Interviewer: The target is a putative pterin-4-alpha-carbinolamine dehydratase from Burkholderiales.

Target sequence: MITTAELLTKKCHHQQAALSDAQVQEYLAAVPAWQIQDGRVTRRFDFKNYYETLAFVNAIAYMIHAEDHHPVLNITYNHCTVKYHTHSVNAGQGGLSENDFICAAKVDAIYAGSYSESKS

Starting binder sequence: QNFDRELLKALEALSPDPNGEITAWFDPDGRAVAEYRNSRTGDVRHLRSAEGMSMRDFFRQLLAMQ

Predicted structure:
């Protein structure tokens, strides 16, 4: 079973083979706040206001650049929806790869670090 | 940069309008693209990054707050 901690140690790299449906379900267990919508690994993040929404977008933009694996972002005044999929798999027809889940886990880590208290 | 003042004004106005949405992605040519859409008014605006602009820099320009 792939774990969240394992995903966070990984780096995105070129993928040619899509994950099977069974593998997708295994990876989803490592990112339980995400779901498949329209063929994409998707999570909506809600914020109190526009400034917090933009701060989140800026924070994940660094990771997106570093991984060179780009989501679709839907951004409003108080939420951001992150949608991952891998164009290159299935002979360019697209699908899901490990990259989508690596990046989903890294987005979650950024969100948790920005919007939760770690002190006890 | 590759954004005009009118689009930047539209982005600055986004925060008070719950019907405004920005969608951003990379197109096949490797450029960051964004679309502003207001579902109430039907307003649509498109942005495309300068060649070689990072996603981080594109979002900073797109989402400038001041």
């Amino acid at each position: 079973m792939i774990t969240t901690a394992e995903l966070l140690t990984k780096k995105c790299h070129h993928q040619q083979a899509a994950l099977s449906d069974a593998q997708v379900q295994e990876y989803l267990a490592a990112v339980p706040a995400w779901q498949i919508q329209d063929g994409r690994v998707t999570r909506r993040f809600d914020f109190k206001n526009y400034y917090e929404t933009l701060a989140f977008v800026n924070a994940i933009a660094y990771m997106i650049h570093a991984e060179d694996h780009h989501p679709v972002l839907n951004i409003t005044y108080n939420h951001c929806t992150v949608k991952y999929h891998t164009h290159s798999v299935n002979a360019g027809q697209g699908g899901l790869s490990e990259n989508d889940f690596i990046c989903a886990a890294k987005v979650d880590a950024i969100y948790a670090g920005s919007y939760s208290e770690s002190k006890s | 940069q590759n954004f005009d003042r009118e689009l930047l004004k539209a982005l600055e106005a986004l925060s008070p309008d719950p019907n405004g949405e920005i969608t951003a992605w990379f197109d096949p040519d490797g450029r960051a693209v964004a679309e502003y859409r207001n579902s109430r008014t039907g307003d649509v605006r498109h942005l495309r990054s300068a060649e070689g602009m990072s996603m981080r820099d594109f979002f900073r320009q797109l989402l400038a707050m001041q």

Designer: Every structure and outcome here is a computational prediction, assessed at the binding interface, rather than a measurement.

Interviewer: What does F59I do in the binder's second helix?

Designer: It is predicted to be neutral. Phe59 rests against the target's Val57 and Ile75, whereas the smaller isoleucine only grazes Val57. That extra hydrophobic contact seems to count for little here. The starting design remains the template, the best design so far, on which each variant is built.

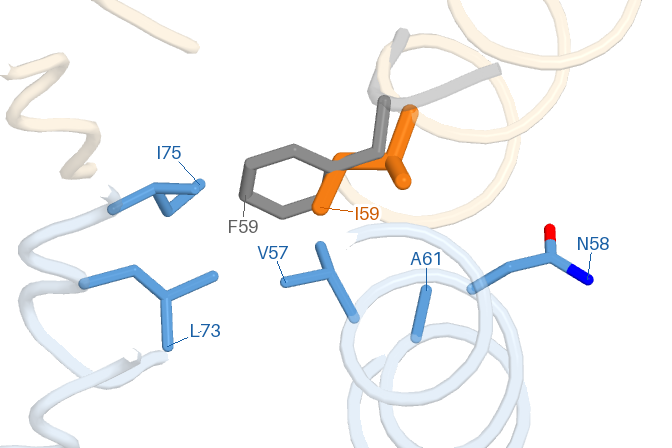
F59I near target Val57, Ala61, Leu73 and Ile75, with the old side chain in gray, the new one in orange and target residues in blue. Only one of the repeated predictions is pictured each time, with dashes for its possible hydrogen bonds; only those that persist from model to model count as bonds in the text.

Interviewer: And I22T, in the binder's first strand?

Designer: The modelled interface is about as good as before. Either residue forms a backbone hydrogen bond with the backbone of target Ile75, which needs no particular side chain. The pose shifts, bringing binder Leu8, Phe26 and Gln66 to target Tyr51, Ile64 and Tyr50 respectively, but without net benefit, so Ile22 stays.

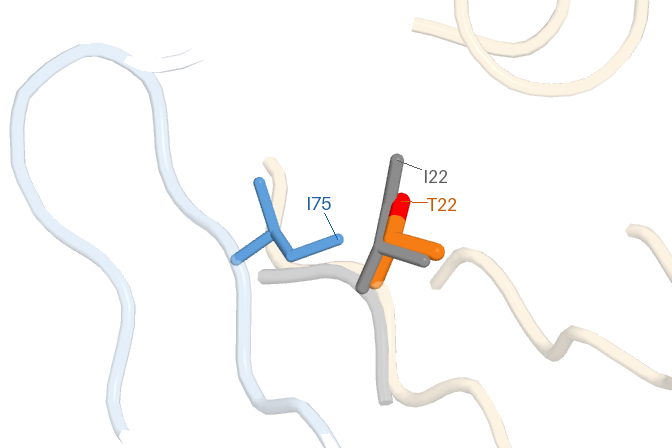
I22T beside target Ile75.

Interviewer: What about M65F, near the binder's C-terminus?

Designer: It is expected neither to help nor to hurt. Neither methionine nor phenylalanine keeps a steady contact with the target from this loop position, and the template is unchanged.

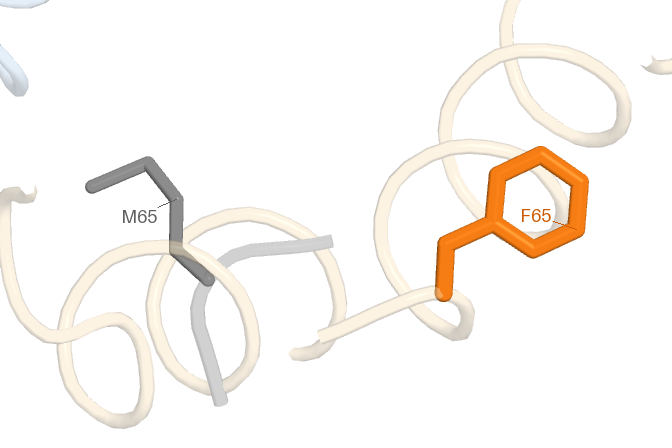
M65F, with the old binder laid onto the new pose and no target residue near enough to draw.

Interviewer: How does the same substitution fare in the second helix, as M55F?

Designer: This variant is predicted to be neutral. Met55 just brushes target Ala61, while phenylalanine settles against target Leu73. An aromatic ring suits that nonpolar neighbour, but the contact apparently adds too little, and Met55 stays.

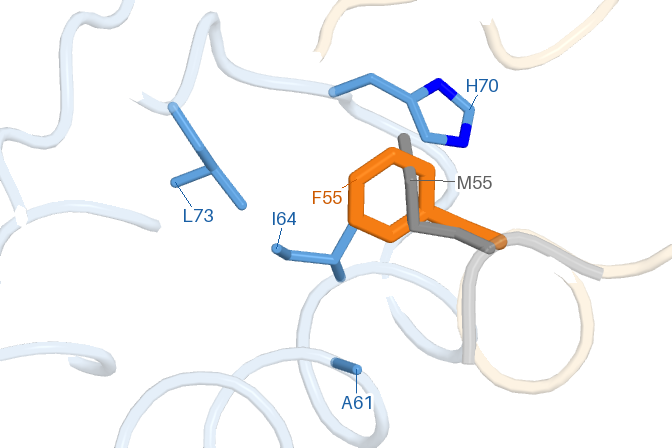
M55F among target Ala61, Ile64, His70 and Leu73.

Interviewer: What happens with Q1D, at the binder's N-terminus?

Designer: The modelled interface improves, and this variant becomes the template. Neither glutamine nor aspartate holds a steady target contact, but the pose shifts. Binder Leu8 meets target Tyr51 and binder Phe26 meets target Ile64 and Pro71, while binder Leu14 leaves target Tyr50. Some of those gains also accompany the neutral I22T, so the contacts don't clearly explain the improvement.

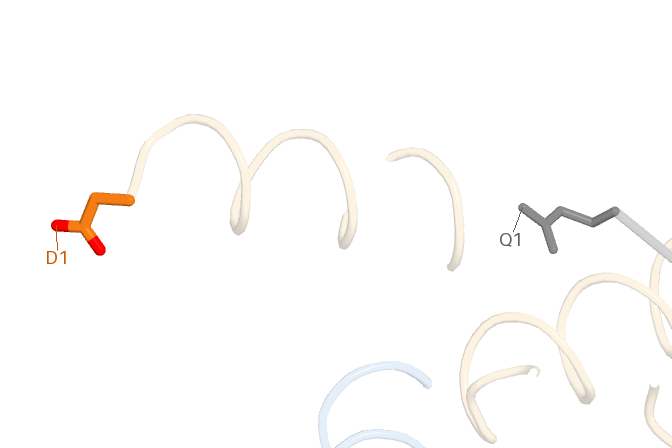
Q1D, with the old binder superimposed on the new pose and no target residue close enough to show.

Interviewer: And D4Y, in the binder's first helix?

Designer: It is predicted to be strongly beneficial. Asp4 has no lasting contact with the target. Tyrosine nestles against the target's Ala61, Ile64, His70 and Leu73, where a helix, a loop and a strand come together, and hydrogen-bonds to His70. The likely reason for the gain is that its ring covers a largely nonpolar patch while its hydroxyl offers a polar partner, a combination the short, charged aspartate cannot supply.

The pose also moves, which may contribute. Binder Leu8 trades target Tyr51 for Val57 and Asn58, and the backbone of binder Leu11 hydrogen-bonds to target Tyr50. Binder Ile22 and Phe26 lose their packing against target Ile75 and Ile64 respectively. Tyr4 joins Asp1 in the template.

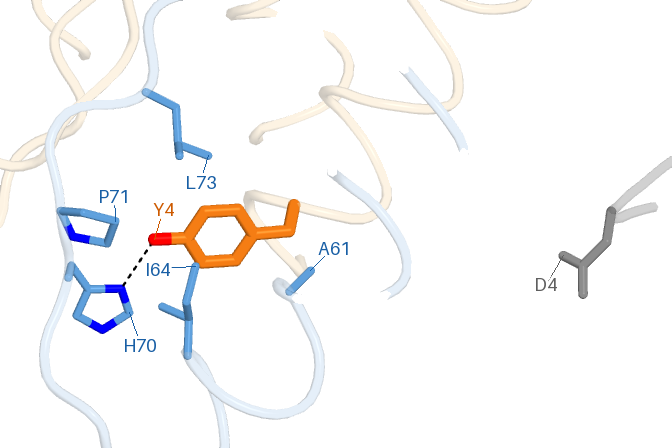
D4Y with target Ala61, Ile64, His70, Pro71 and Leu73, the old binder laid onto the new pose.

Interviewer: Further along that helix, what does L11I do?

Designer: The modelled interface holds level. Both isomers lie against target Leu54 and Ile75, so either shape seems to fit. The backbone hydrogen bond to target Tyr50 disappears, and binder Ser15 meets that ring as binder Pro16 leaves target Tyr50 and Tyr77. The template keeps Leu11.

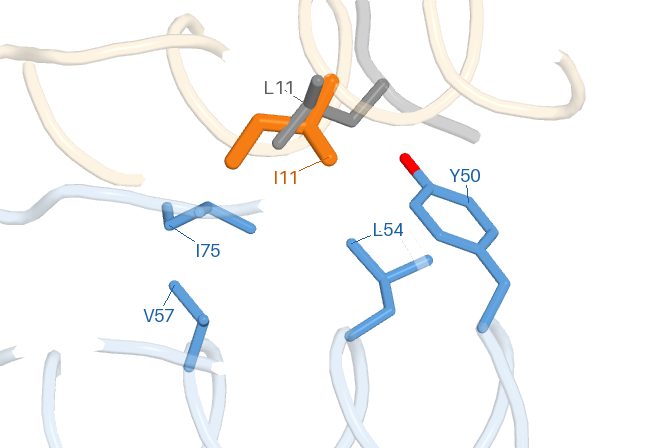
L11I alongside target Tyr50, Leu54, Val57 and Ile75.

Interviewer: What about P18I, in the loop after that helix?

Designer: It is expected to make little difference. Pro18 only skims target Tyr77, and isoleucine leans on it more fully. Binder Ser15 again meets target Tyr50, but binder Pro16 loses both target tyrosines, so gains and losses may cancel. The mutation isn't carried forward.

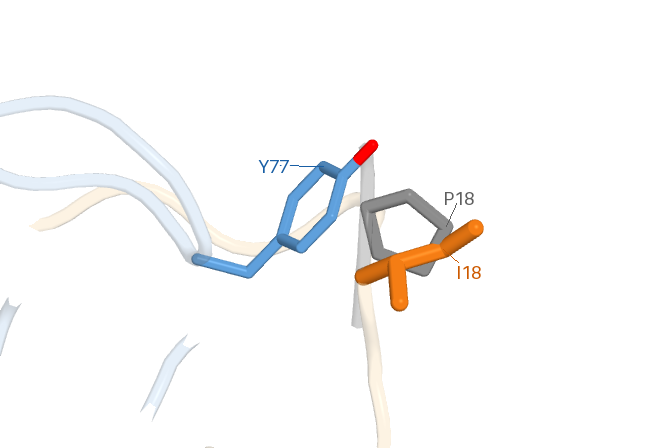
P18I next to target Tyr77.

Interviewer: And P16A, in the same loop?

Designer: The prediction is neutral. Proline's ring sits against target Tyr50 and Tyr77, while alanine makes no steady contact. Losing that packing at no evident cost suggests it carries little of the interface. Pro16 stays in the template.

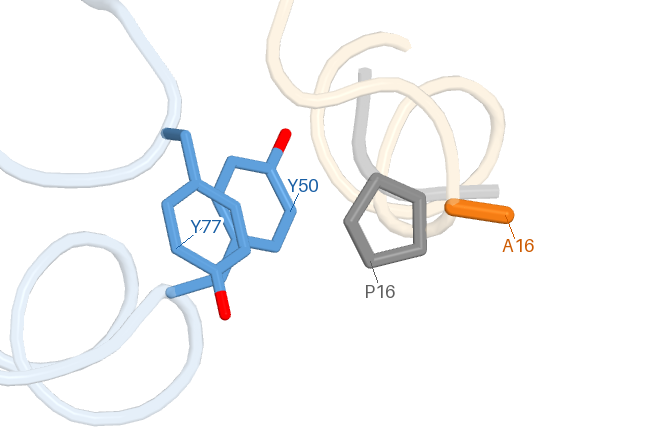
P16A near target Tyr50 and Tyr77.

Interviewer: How does P16M compare with the template?

Designer: The modelled interface neither improves nor deteriorates. Methionine keeps proline's contact with target Tyr50 but misses Tyr77. With a rigid ring, a methyl group and a long flexible chain faring alike, the position looks tolerant, and proline remains.

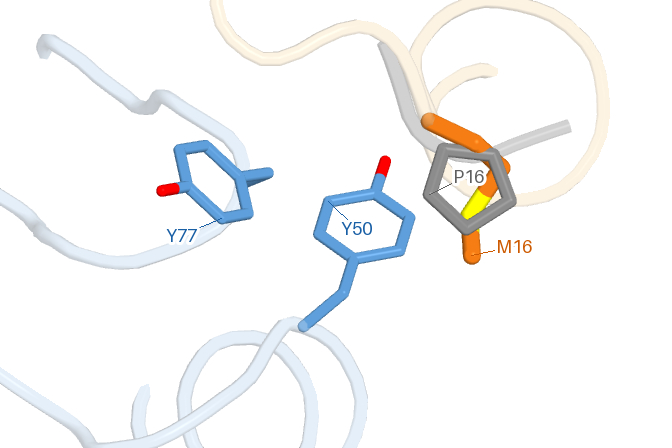
P16M with target Tyr50 and Tyr77.

Interviewer: Back in the first strand, what does T23K do?

Designer: It is predicted to be neutral. Thr23 hydrogen-bonds to target Asn74. Lysine gives that up, lies against target Val72 and brings its positive charge near target Lys83. The new packing may offset the lost bond and any repulsion, or each effect may simply be small. Thr23 is retained.

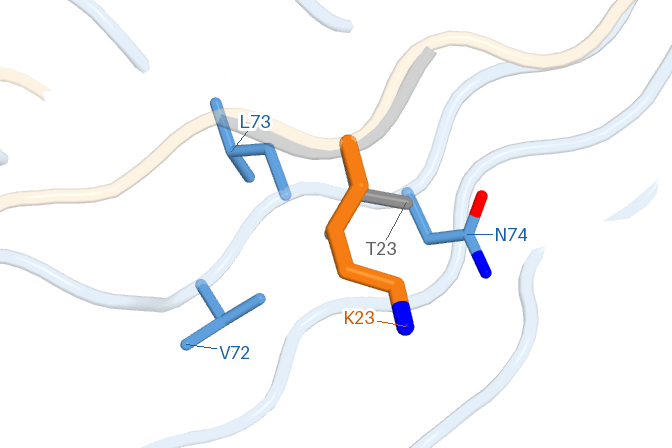
T23K beside target Val72, Leu73 and Asn74.

Interviewer: What about E12W, in the first helix?

Designer: No real change is expected. Glu12 makes only glancing contact with target Leu54, while tryptophan spreads over both Leu54 and Tyr51 of the target. Covering more of this surface apparently brings no advantage, so the template stands.

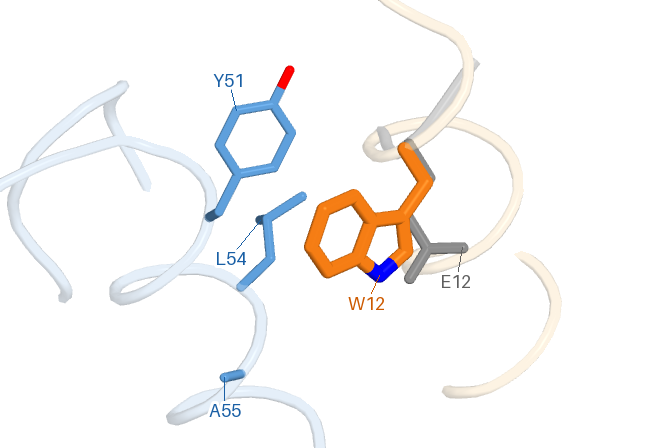
E12W near target Tyr51, Leu54 and Ala55.

Interviewer: And E12D at the same position?

Designer: That too is predicted to be neutral. Aspartate keeps the negative charge and the faint contact with target Leu54. Taken with the tryptophan variant, this suggests that neither size nor charge matters much here. Glu12 stays.

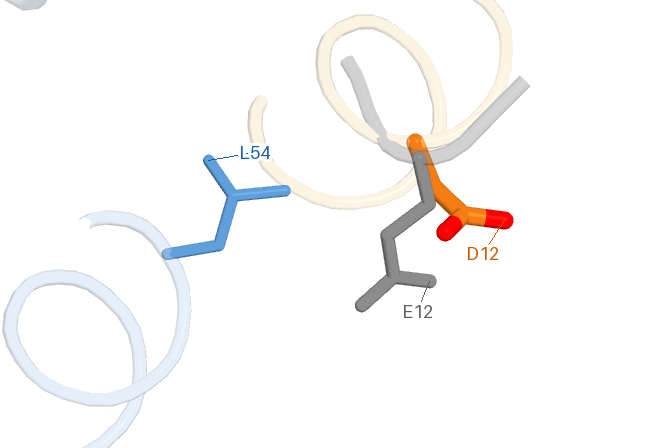
E12D beside target Leu54.

Interviewer: What does the charge reversal E21R do in the first strand?

Designer: It leaves the modelled interface about level. Glu21 lies along target Asn74 and Thr76 and hydrogen-bonds to Asn74. Arginine preserves the packing without the bond, which may be worth little because water competes for such polar groups. The template keeps Glu21.

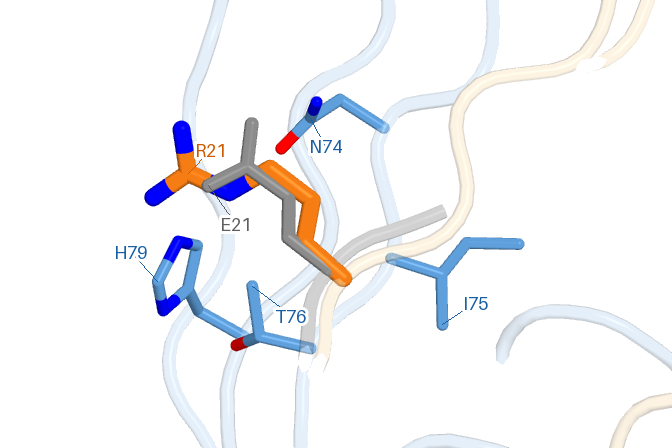
E21R with target Asn74, Ile75, Thr76 and His79.

Interviewer: And S15L, at the end of the first helix?

Designer: It is expected to help. In the template, Ser15 has no steady target contact, whereas leucine reaches the target's Tyr50, Ile75 and Thr76. It plausibly fills a space between the target's helix and strand that the small, polar serine leaves open. Binder Leu11 also gains contact with target Val57, though it loses its backbone hydrogen bond to target Tyr50, and binder Pro16 leaves target Tyr77. Leu15 enters the template.

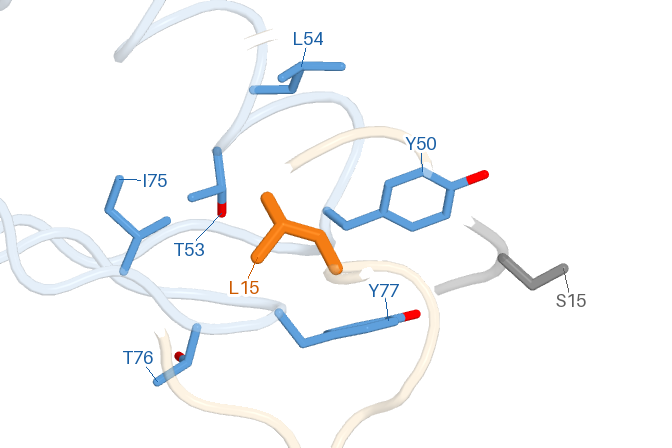
S15L among target Tyr50, Thr53, Leu54, Ile75, Thr76 and Tyr77, with the old binder laid onto the new pose.

Interviewer: What does I22L do in the first strand?

Designer: It is predicted to be neutral, so Ile22 stays. Leucine keeps the hydrogen bond to the backbone of target Ile75, as threonine does. That fits a position working mainly through its main chain.

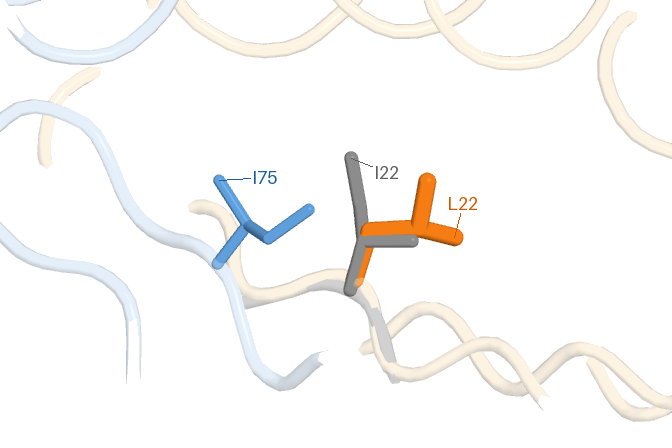
I22L next to target Ile75.

Interviewer: Which design comes out best overall?

Designer: The template carrying Q1D, D4Y and S15L. Its modelled interface is far better than the starting design's and is predicted with confidence.

Final sequence: DNFYRELLKALEALLPDPNGEITAWFDPDGRAVAEYRNSRTGDVRHLRSAEGMSMRDFFRQLLAMQ

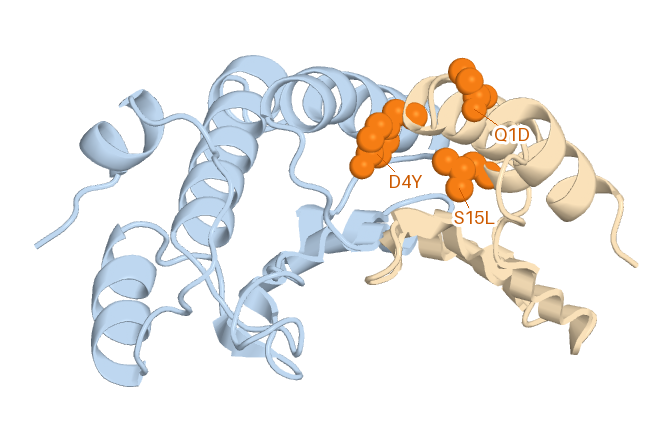
The whole final complex, with the target in pale blue, the binder in pale orange and the side chains changed by Q1D, D4Y and S15L as orange spheres.

Interviewer: So what does this target want from a binder?

Designer: The predictions favor a first helix that fills the nonpolar surface between the target's helix and strand. The largest gain comes from tyrosine at binder position 4, with a ring for target Ala61, Ile64 and Leu73 and a hydrogen bond for His70. Leucine is favored at position 15, against target Tyr50 and Ile75. Between them, binder Leu8 and Leu11 cover target Leu54 and Val57, and isoleucine also serves at 11. Aspartate is favored at position 1, for unclear reasons.

Alongside that helix, the modelled binder pairs its first strand with the target's, through backbone hydrogen bonds from binder Ile22 and Ala24 to target Ile75 and Leu73. Binder Trp25 and Phe26 add aromatic contacts with target Val72 and His70, though no variant tests them.

No mutation here is predicted to be deleterious, so the advice on what to avoid is modest. Avoid leaving short polar residues at binder positions 4 and 15, and don't count on bulk alone, since larger hydrophobic side chains at 12, 18 and 55 add contact without predicted benefit.